The starting design was a nanobody directed at a DUF1871 domain-containing protein from Bacteroidota, and it sat against a largely helical face of that target, mainly through its CDR2 loop.

Target sequence: MNEELIEKVKQILTEWNPLGDYASEVEDLNNYETEAIDILFYLNKKSSVERINKVMVEIVSDAFGLLDDFEDTLQYAEKIKKSLNE

Starting nanobody: QVQLVESGGGLVQAGGTLKLSCAASGSISSINSMAWYRQAPGKQRELVASILKGGFTGYADSVKGRFTISKDNAENTLYLRMNSLKPEDTAVYYCKATTYEGLVRDSYWGQGTQVTVSS

Computed backbone of the complex, before any changes:
């Protein structure tokens, strides 16, 4: 797993902003670095957008104890898919 | 509130195969992921393979293609099938479960099982 890919996924998760205003209250969030690394552990270049979306949502939901379904997350999974194939 | 017990370790020649097991008991419905870690002498404990509640699996680069993580939900048992073992795979292997209930997230570890791969 390379550092450039991690930085791209951190940017995508920050754009998604799953924590919203709460993000500023999380100590050491670092643009979701931990979550980006965890997500990438389950993915490869052959991962479908749907698989990426499910992994991404599950990891972020579990990391922060979020119980709500997220909306419109496929667009971020598509960006991750693009990053995996660069 | 989750208990994990590993088994299946042992001594094996390079190129050999082992299957590790991790039996989970207690409050197992709250488990959202399970993983295998290993620690070689003088090294930090490292993530080897992990499986999410949704069934998605991930592997460390050093073991991809050789190791397979799986879970038997009926028996609440996590497995690691290790093929093409190398001396570098020698370590104590630990099972980990991550749970959450409400907003509380906890980690549970087993006692470890020794895997020794001889040249």
């Amino acid at each position: 797993m390379n550092e450039e890919l991690i930085e791209k996924v951190k940017q995508i998760l920050t754009e998604w902003n799953p924590l919203g205003d709460y993000a500023s209250e999380v100590e050491d969030l670092n643009n979701y670095e931990t979550e980006a690394i965890d997500i990438l552990f389950y993915l490869n270049k052959k991962s479908s957008v749907e698989r990426i979306n499910k992994v991404m949502v599950e990891i972020v939901s579990d990391a922060f104890g979020l119980l709500d379904d997220f909306e419109d997350t496929l667009q971020y999974a598509e960006k991750i898919k693009k990053s995996l194939n660069e | 509130q989750v208990q994990l017990v590993e088994s299946g370790g042992g001594l094996v020649q390079a190129g050999g195969t082992l299957k590790l097991s991790c039996a989970a008991s207690g409050s197992i419905s709250s488990i959202n992921s399970m993983a295998w870690y290993r620690q070689a002498p003088g090294k930090q404990r490292e993530l080897v393979a992990s499986i999410l509640k949704g069934g998605f699996t991930g592997y460390a680069d050093s073991v991809k293609g050789r190791f397979t993580i799986s879970k038997d939900n009926a028996e609440n048992t996590l497995y690691l099938r290790m093929n093409s073992l190398k001396p570098e795979d020698t370590a104590v292997y630990y099972c980990k479960a991550t749970t959450y209930e409400g907003l509380v997230r906890d980690s549970y570890w087993g006692q470890g099982t020794q895997v020794t791969v001889s040249s």

Residues are numbered sequentially along each chain, not by an antibody scheme. The nanobody's Leu47 and Ser50 lay against the target's Phe41, and Ser50 also touched and hydrogen-bonded to the target's Tyr42. Further along CDR2, Leu52 and Phe56 covered a target helix running through Arg51, Val55 and Glu58. Asn32 of CDR1 and Tyr100 of CDR3 met the target's Asp62, while the nanobody's Leu103 reached the loop beyond.

All structures and effects described here were predicted by models, and none was checked by experiment. Each candidate was built from the running best and compared with it.

## Candidate 1: Position 57

Changing Thr57 to Gln in CDR2 left predicted affinity about the same, and the starting design remained the running best. Threonine had bonded to the target's Arg51 through its backbone. Glutamine lost that bond and only brushed the target's Tyr42, suggesting that the bond mattered little.

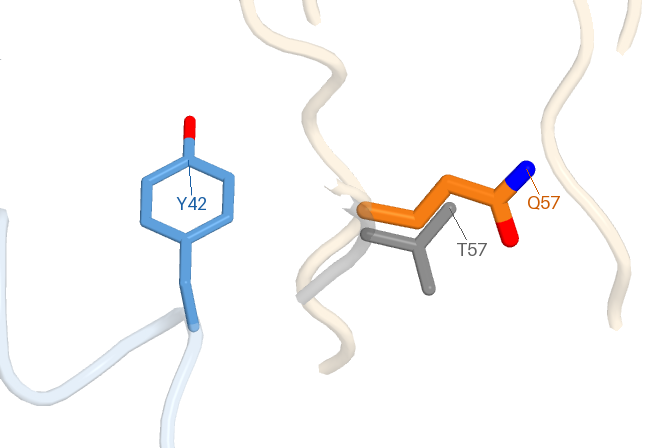
Thr57 to Gln beside the target's Tyr42, with the old side chain gray, the new one orange and target residues blue. Only one of the repeated predictions is pictured each time, with dashes for its possible hydrogen bonds; the text goes by what most predictions agree on, which may be fewer bonds.

## Candidate 2: Position 52

Substituting Leu52 to Ile sharply decreased predicted affinity, so it was discarded. Leucine had nestled among the target's Tyr42, Glu58 and Ile59; with isoleucine, the nanobody could not be placed reliably. These side chains are equal in size, but isoleucine branches closer to the backbone, a shape this spot may not accommodate.

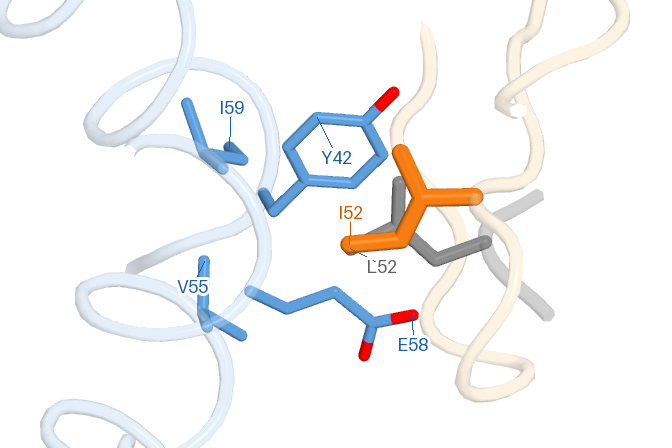
Leu52 to Ile, with the target's Tyr42, Val55, Glu58 and Ile59.

## Candidate 3: Position 58

With Gly58 to Ile in CDR2, predicted affinity decreased greatly, and the substitution was dropped. The glycine had only grazed the target's Phe41 and Tyr42, and the candidate had no dependable binding pose. A glycine making little contact can still matter, perhaps here by leaving room for those aromatic rings.

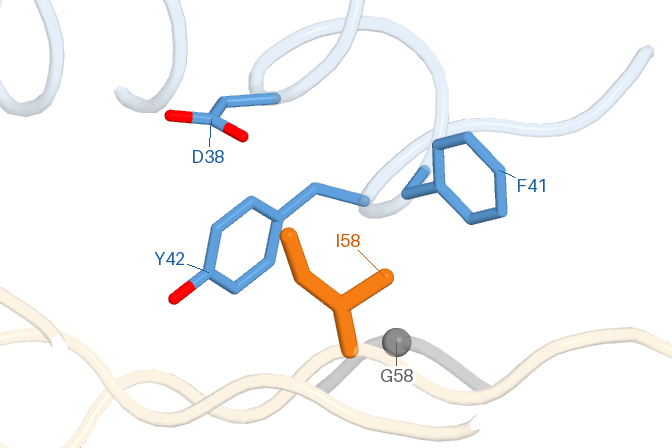
Gly58 to Ile, with the target's Asp38, Phe41 and Tyr42.

## Candidate 4: Position 54

Gly54 to Phe, also in CDR2, decreased predicted affinity and was not kept. Glycine had been in marginal contact with the target's Glu58, whereas the candidate's placement was uncertain. A large nonpolar ring is plausibly a poor neighbour for a carboxylate, which prefers water or hydrogen-bond donors.

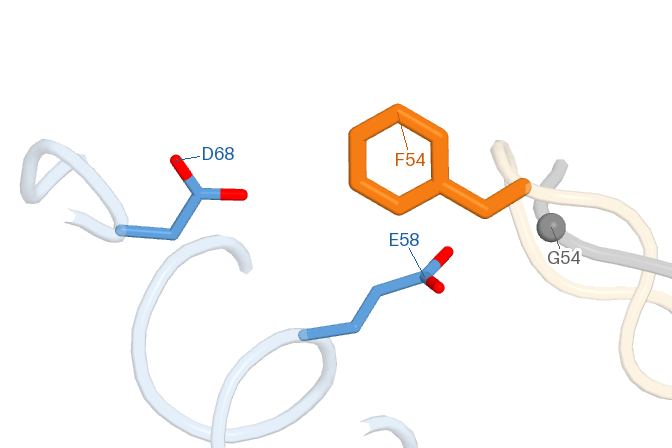
Gly54 to Phe, with the target's Glu58 and Asp68.

## Candidate 5: Positions 53 and 57

Pairing Lys53 to Arg with Thr57 to Gln increased predicted affinity, making this the running best. Like lysine, arginine bonded to the target's Glu58 through its backbone, but it also leaned on that residue and formed a salt bridge with the target's Asp62. Gln57 preserved the backbone bond to the target's Arg51. Since Gln57 alone had been neutral, the gain probably came from arginine, whose broad charged tip pairs well with acids.

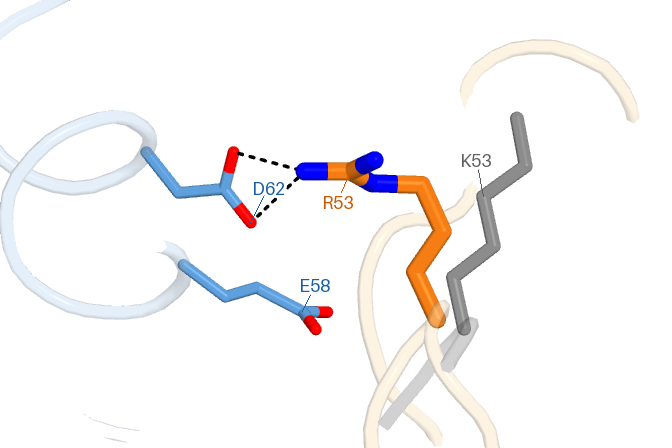
Lys53 to Arg, with the target's Glu58 and Asp62.

## Candidate 6: Positions 54 and 100

Predicted affinity decreased when Gly54 to Phe was combined with Tyr100 to Arg, and neither was retained. Phe54 kept the backbone bond that glycine now made to the target's Glu58 and pressed against that residue, displacing, it seems, the packing of the nanobody's Arg53. Tyr100 had rested on the target's Asp62 and Gly65; arginine hydrogen-bonded to the backbone of Asp62 and Ala63. Phe54 had already been unfavorable alone, so the loss said little about Arg100.

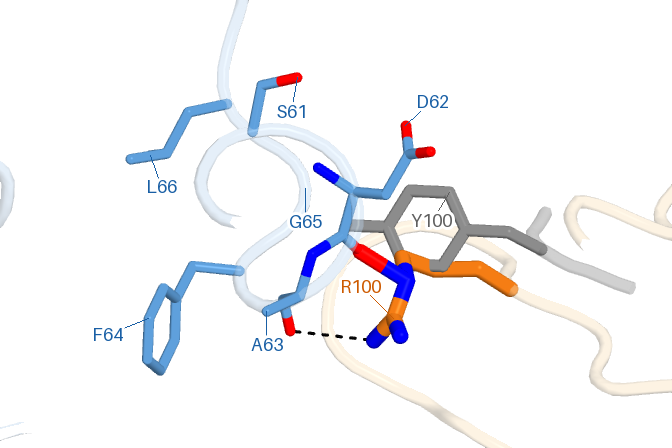
Tyr100 to Arg, with the target's Ser61, Asp62, Ala63, Phe64, Gly65 and Leu66.

## Candidate 7: Position 52

Leu52 to Ser made no appreciable difference to predicted affinity, so leucine stayed. Serine still touched the target's Tyr42, but traded packing against Glu58 and Ile59 for a hydrogen bond to Glu58. The nanobody's Arg53 and Phe56 also gained contact, which may have compensated. Shape appeared to matter more here than hydrophobicity.

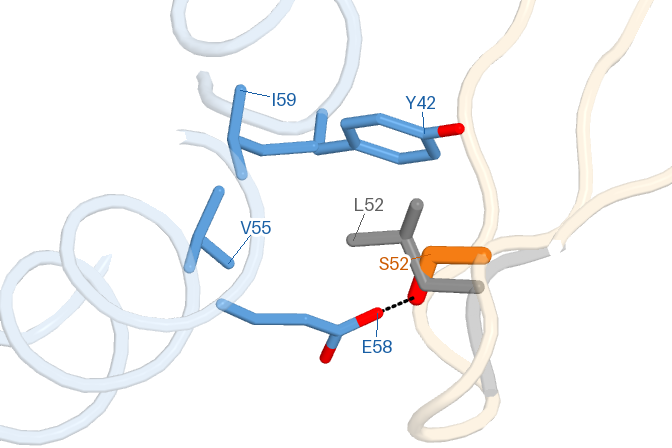
Leu52 to Ser, with the target's Tyr42, Val55, Glu58 and Ile59.

## Candidate 8: Position 54

Changing Gly54 to Ser brought an increase in predicted affinity and was carried into the running best. Serine kept the backbone bond to the target's Glu58 and added one from its side chain. A small hydroxyl probably suited the carboxylate as phenylalanine had not. The nanobody's Gln57 lost its bond to the target's Arg51, which again looked dispensable.

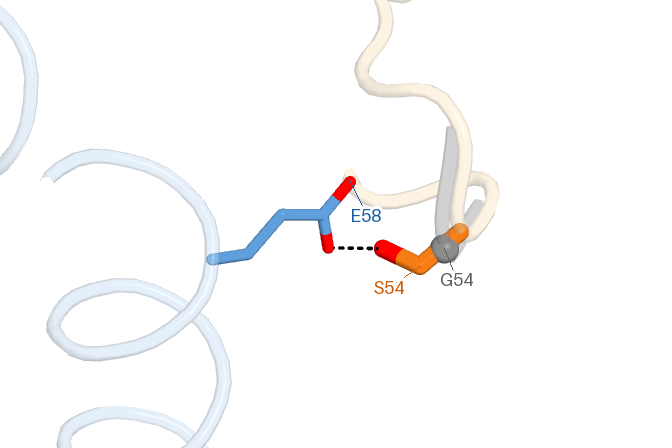
Gly54 to Ser, with the target's Glu58.

## Candidate 9: Positions 51 and 59

Together, Ile51 to Leu and Tyr59 to Gly in CDR2 caused a large decrease in predicted affinity and were rejected. Before and after, position 51 only skimmed the target's Tyr42, and position 59 its Phe41. The contacts did not explain the loss, though either residue might have supported the loop's shape.

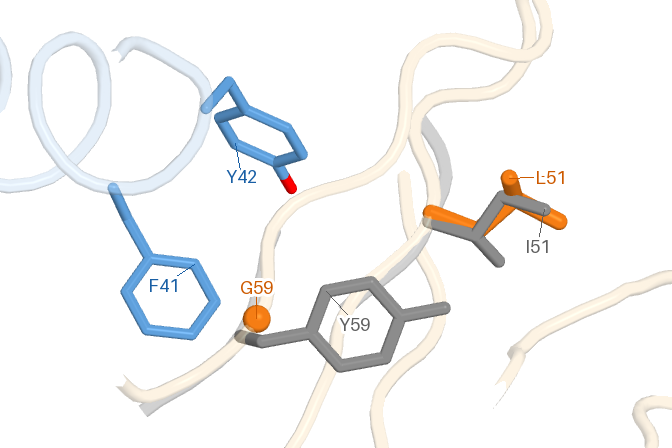
Ile51 to Leu and Tyr59 to Gly, with the target's Phe41 and Tyr42.

## Candidate 10: Positions 50 and 56

The candidate carrying Ser50 to Asp and Phe56 to Tyr showed steeply decreased predicted affinity and was set aside. Ser50 had fitted against the target's Phe41 and Tyr42, and Phe56 across its Arg51, Lys54 and Val55. No trustworthy pose emerged afterwards. Burying a charge against aromatic rings is generally costly, but the added tyrosine hydroxyl could also have contributed.

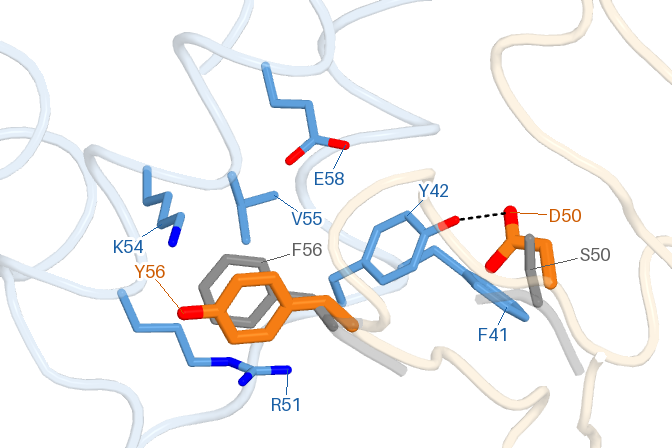
Ser50 to Asp and Phe56 to Tyr, with the target's Phe41, Tyr42, Arg51, Lys54, Val55 and Glu58.

## Candidate 11: Position 100

Predicted affinity held roughly steady with Tyr100 to Leu, and the running best was unchanged. In that design, tyrosine hydrogen-bonded to the backbone of the target's Phe64, while leucine scarcely reached the target's Asp62. Tyrosine therefore seemed to contribute little.

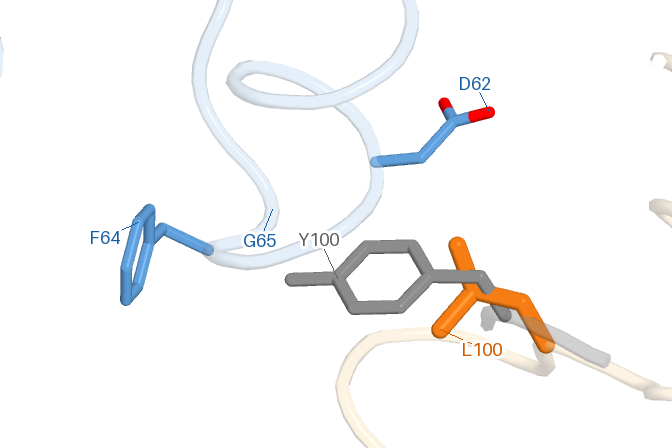
Tyr100 to Leu, with the target's Asp62, Phe64 and Gly65.

## Candidate 12: Positions 53 and 54

Reverting Arg53 to Lys alongside Ser54 to Leu decreased predicted affinity substantially, so both were discarded. The backbone bonds to the target's Glu58 survived. However, lysine lacked the salt bridge to the target's Asp62, and leucine offered Glu58 nonpolar packing in place of serine's hydrogen bond. Both polar losses probably counted, though their shares could not be separated.

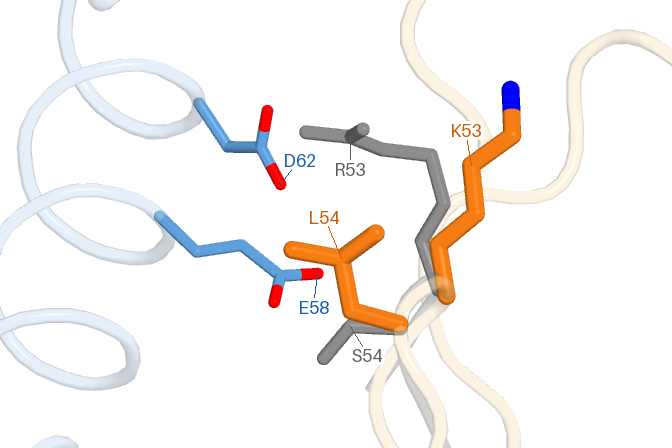
Arg53 to Lys and Ser54 to Leu, with the target's Glu58 and Asp62.

## Candidate 13: Position 32

Asn32 to Ser in CDR1 increased predicted affinity, and this candidate became the running best. Both side chains rested against the target's Asp62, so the local contact gave no clear explanation. Elsewhere, the nanobody's Leu52 reached the target's Val55 and Gln57 regained its bond to Arg51, hinting that the smaller residue let CDR2 settle closer.

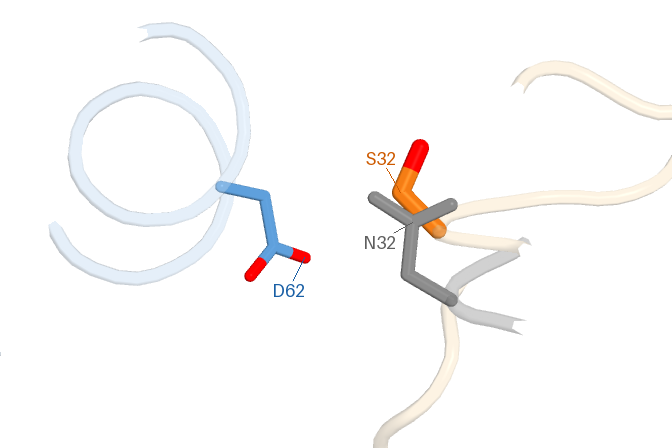
Asn32 to Ser, with the target's Asp62.

## Candidate 14: Positions 52 and 103

A large decrease in predicted affinity followed Leu52 to Tyr with Leu103 to Phe, and neither was adopted. The whole nanobody shifted. Tyr52 left the target's Val55 and Glu58 and reached Asp62, while position 103 moved off the target's Phe64 toward Tyr22, Glu25 and Glu27, still touching Val26. The nanobody's Ser50 lost its packing on the target's Phe41 and Tyr42. One or both rings were probably too bulky for the original arrangement.

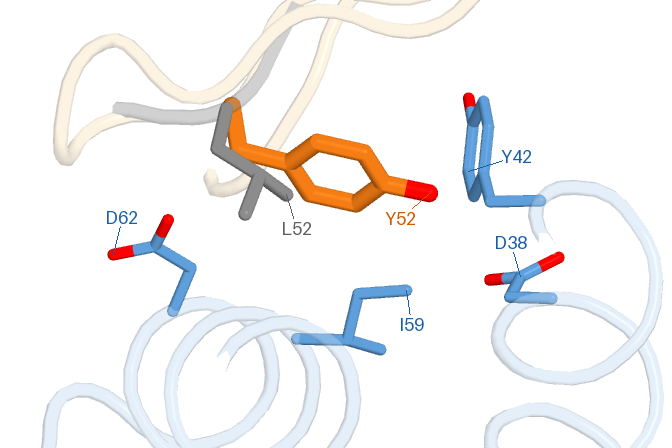
Leu52 to Tyr, with the old binder laid onto the new pose and the target's Asp38, Tyr42, Ile59 and Asp62.

## Candidate 15: Positions 32 and 54

With Ser32 to Asn and Ser54 to Thr, predicted affinity decreased, and both serines stayed. Position 32 still touched the target's Asp62. Threonine preserved serine's bonds to the target's Glu58 and added packing there, while the nanobody's Leu103 lost the target's Val26. Undoing the earlier gain at position 32 could account for the decrease, leaving threonine's own effect unclear.

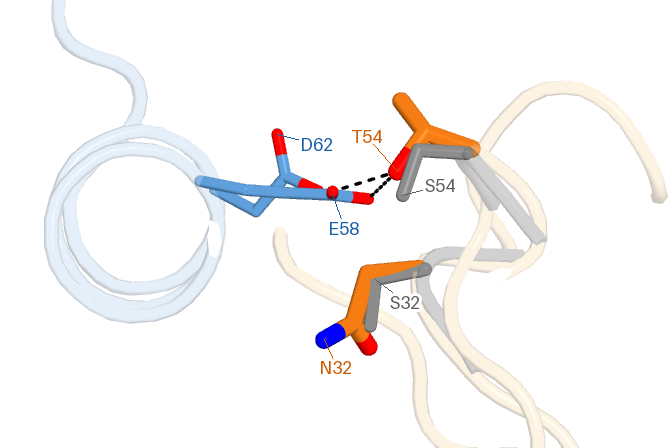
Ser32 to Asn and Ser54 to Thr, with the target's Glu58 and Asp62.

## Candidate 16: Positions 58 and 59

Gly58 to Val plus Tyr59 to Asn decreased predicted affinity severely and went no further. The original residues had lain just within reach of the target's Phe41, and Gly58 of its Tyr42 too. The candidate could not be positioned with confidence. Valine may have crowded the rings, as suspected for isoleucine, although losing Tyr59 could also have hurt.

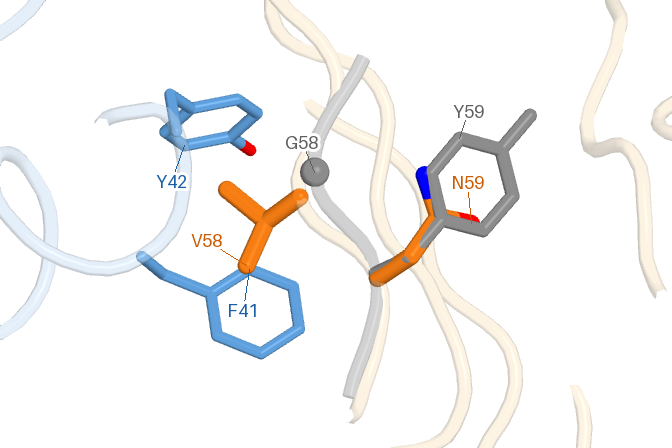
Gly58 to Val and Tyr59 to Asn, laid onto the earlier design's pose, with the target's Phe41 and Tyr42.

## Candidate 17: Positions 50 and 103

Combining Ser50 to Glu with Leu103 to Met greatly decreased predicted affinity, leaving the running best in place. Glutamate reproduced serine's packing on the target's Phe41 and Tyr42 and its hydrogen bond to Tyr42, but may have paid for burying its charge. Methionine gave up leucine's packing on the target's Val26 and only grazed Phe64. Either substitution could have been responsible.

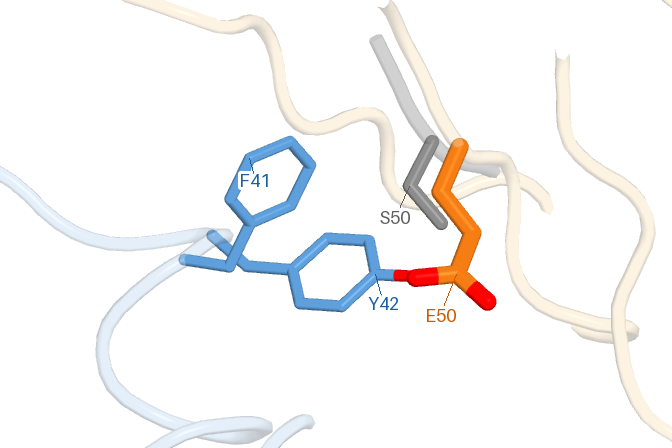
Ser50 to Glu, with the target's Phe41 and Tyr42.

## Candidate 18: Positions 57 and 100

Gln57 to Tyr together with Tyr100 to Arg increased predicted affinity, and both joined the running best. Tyr57 lost the backbone bond to the target's Arg51 and made only glancing contact. Where Tyr100 had leaned on the target's Asp62 and Ala63, arginine hydrogen-bonded to their backbone, a good match near a helix end, where carbonyls often lack partners. Asp62 also gained a hydrogen bond from the nanobody's Ser32 and a salt bridge from Arg105, while losing the bridge from Arg53. These contacts suggested a role for Arg100, but neither substitution was tested alone.

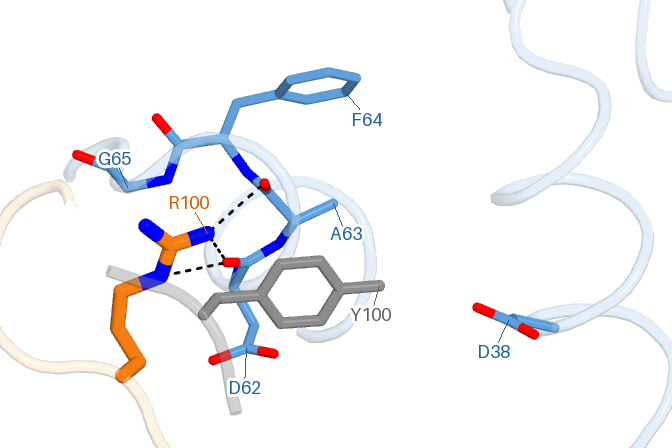
Tyr100 to Arg, with the target's Asp38, Asp62, Ala63, Phe64 and Gly65.

## What this target wants from a binder

The best design overall was candidate 18, with a confidently modelled interface and a large increase in predicted affinity over the start. It carried Ser32, Arg53, Ser54, Tyr57 and Arg100.

Final nanobody: QVQLVESGGGLVQAGGTLKLSCAASGSISSISSMAWYRQAPGKQRELVASILRSGFYGYADSVKGRFTISKDNAENTLYLRMNSLKPEDTAVYYCKATTREGLVRDSYWGQGTQVTVSS

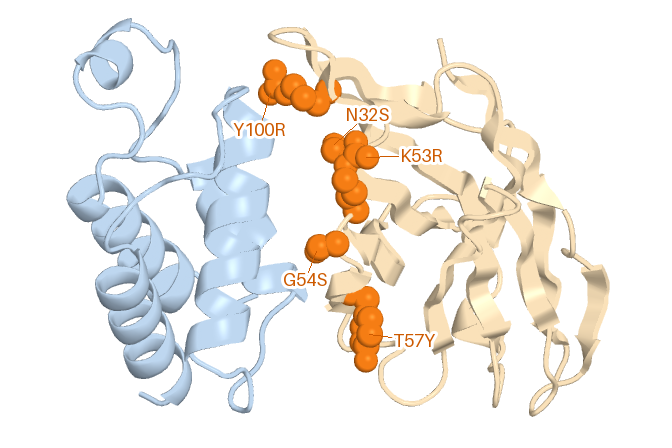
The final complex, with the target pale blue, the nanobody pale orange and side chains differing from the start as orange spheres.

Around the target's acidic Glu58 and Asp62, the predictions favored hydrogen-bond donors and positive charge: small serines at nanobody positions 32 and 54, and arginines at 53 and 100, supported by the original Arg105. Evidence for the substituted arginines came from paired changes. Bulky nonpolar residues at 54 appeared only in candidates with decreased predicted affinity.

Against the target's Phe41, Tyr42 and neighbouring helix, the predictions favored preserving the existing fit: Leu47, a small neutral Ser50, Leu52, an aromatic Phe56 and room left by Gly58. Position 52 tolerated serine, and 57 was permissive. They argued against isoleucine at 52 or 58 and, less directly, against acids at 50, tyrosine at 52, or replacing Tyr59 or Leu103.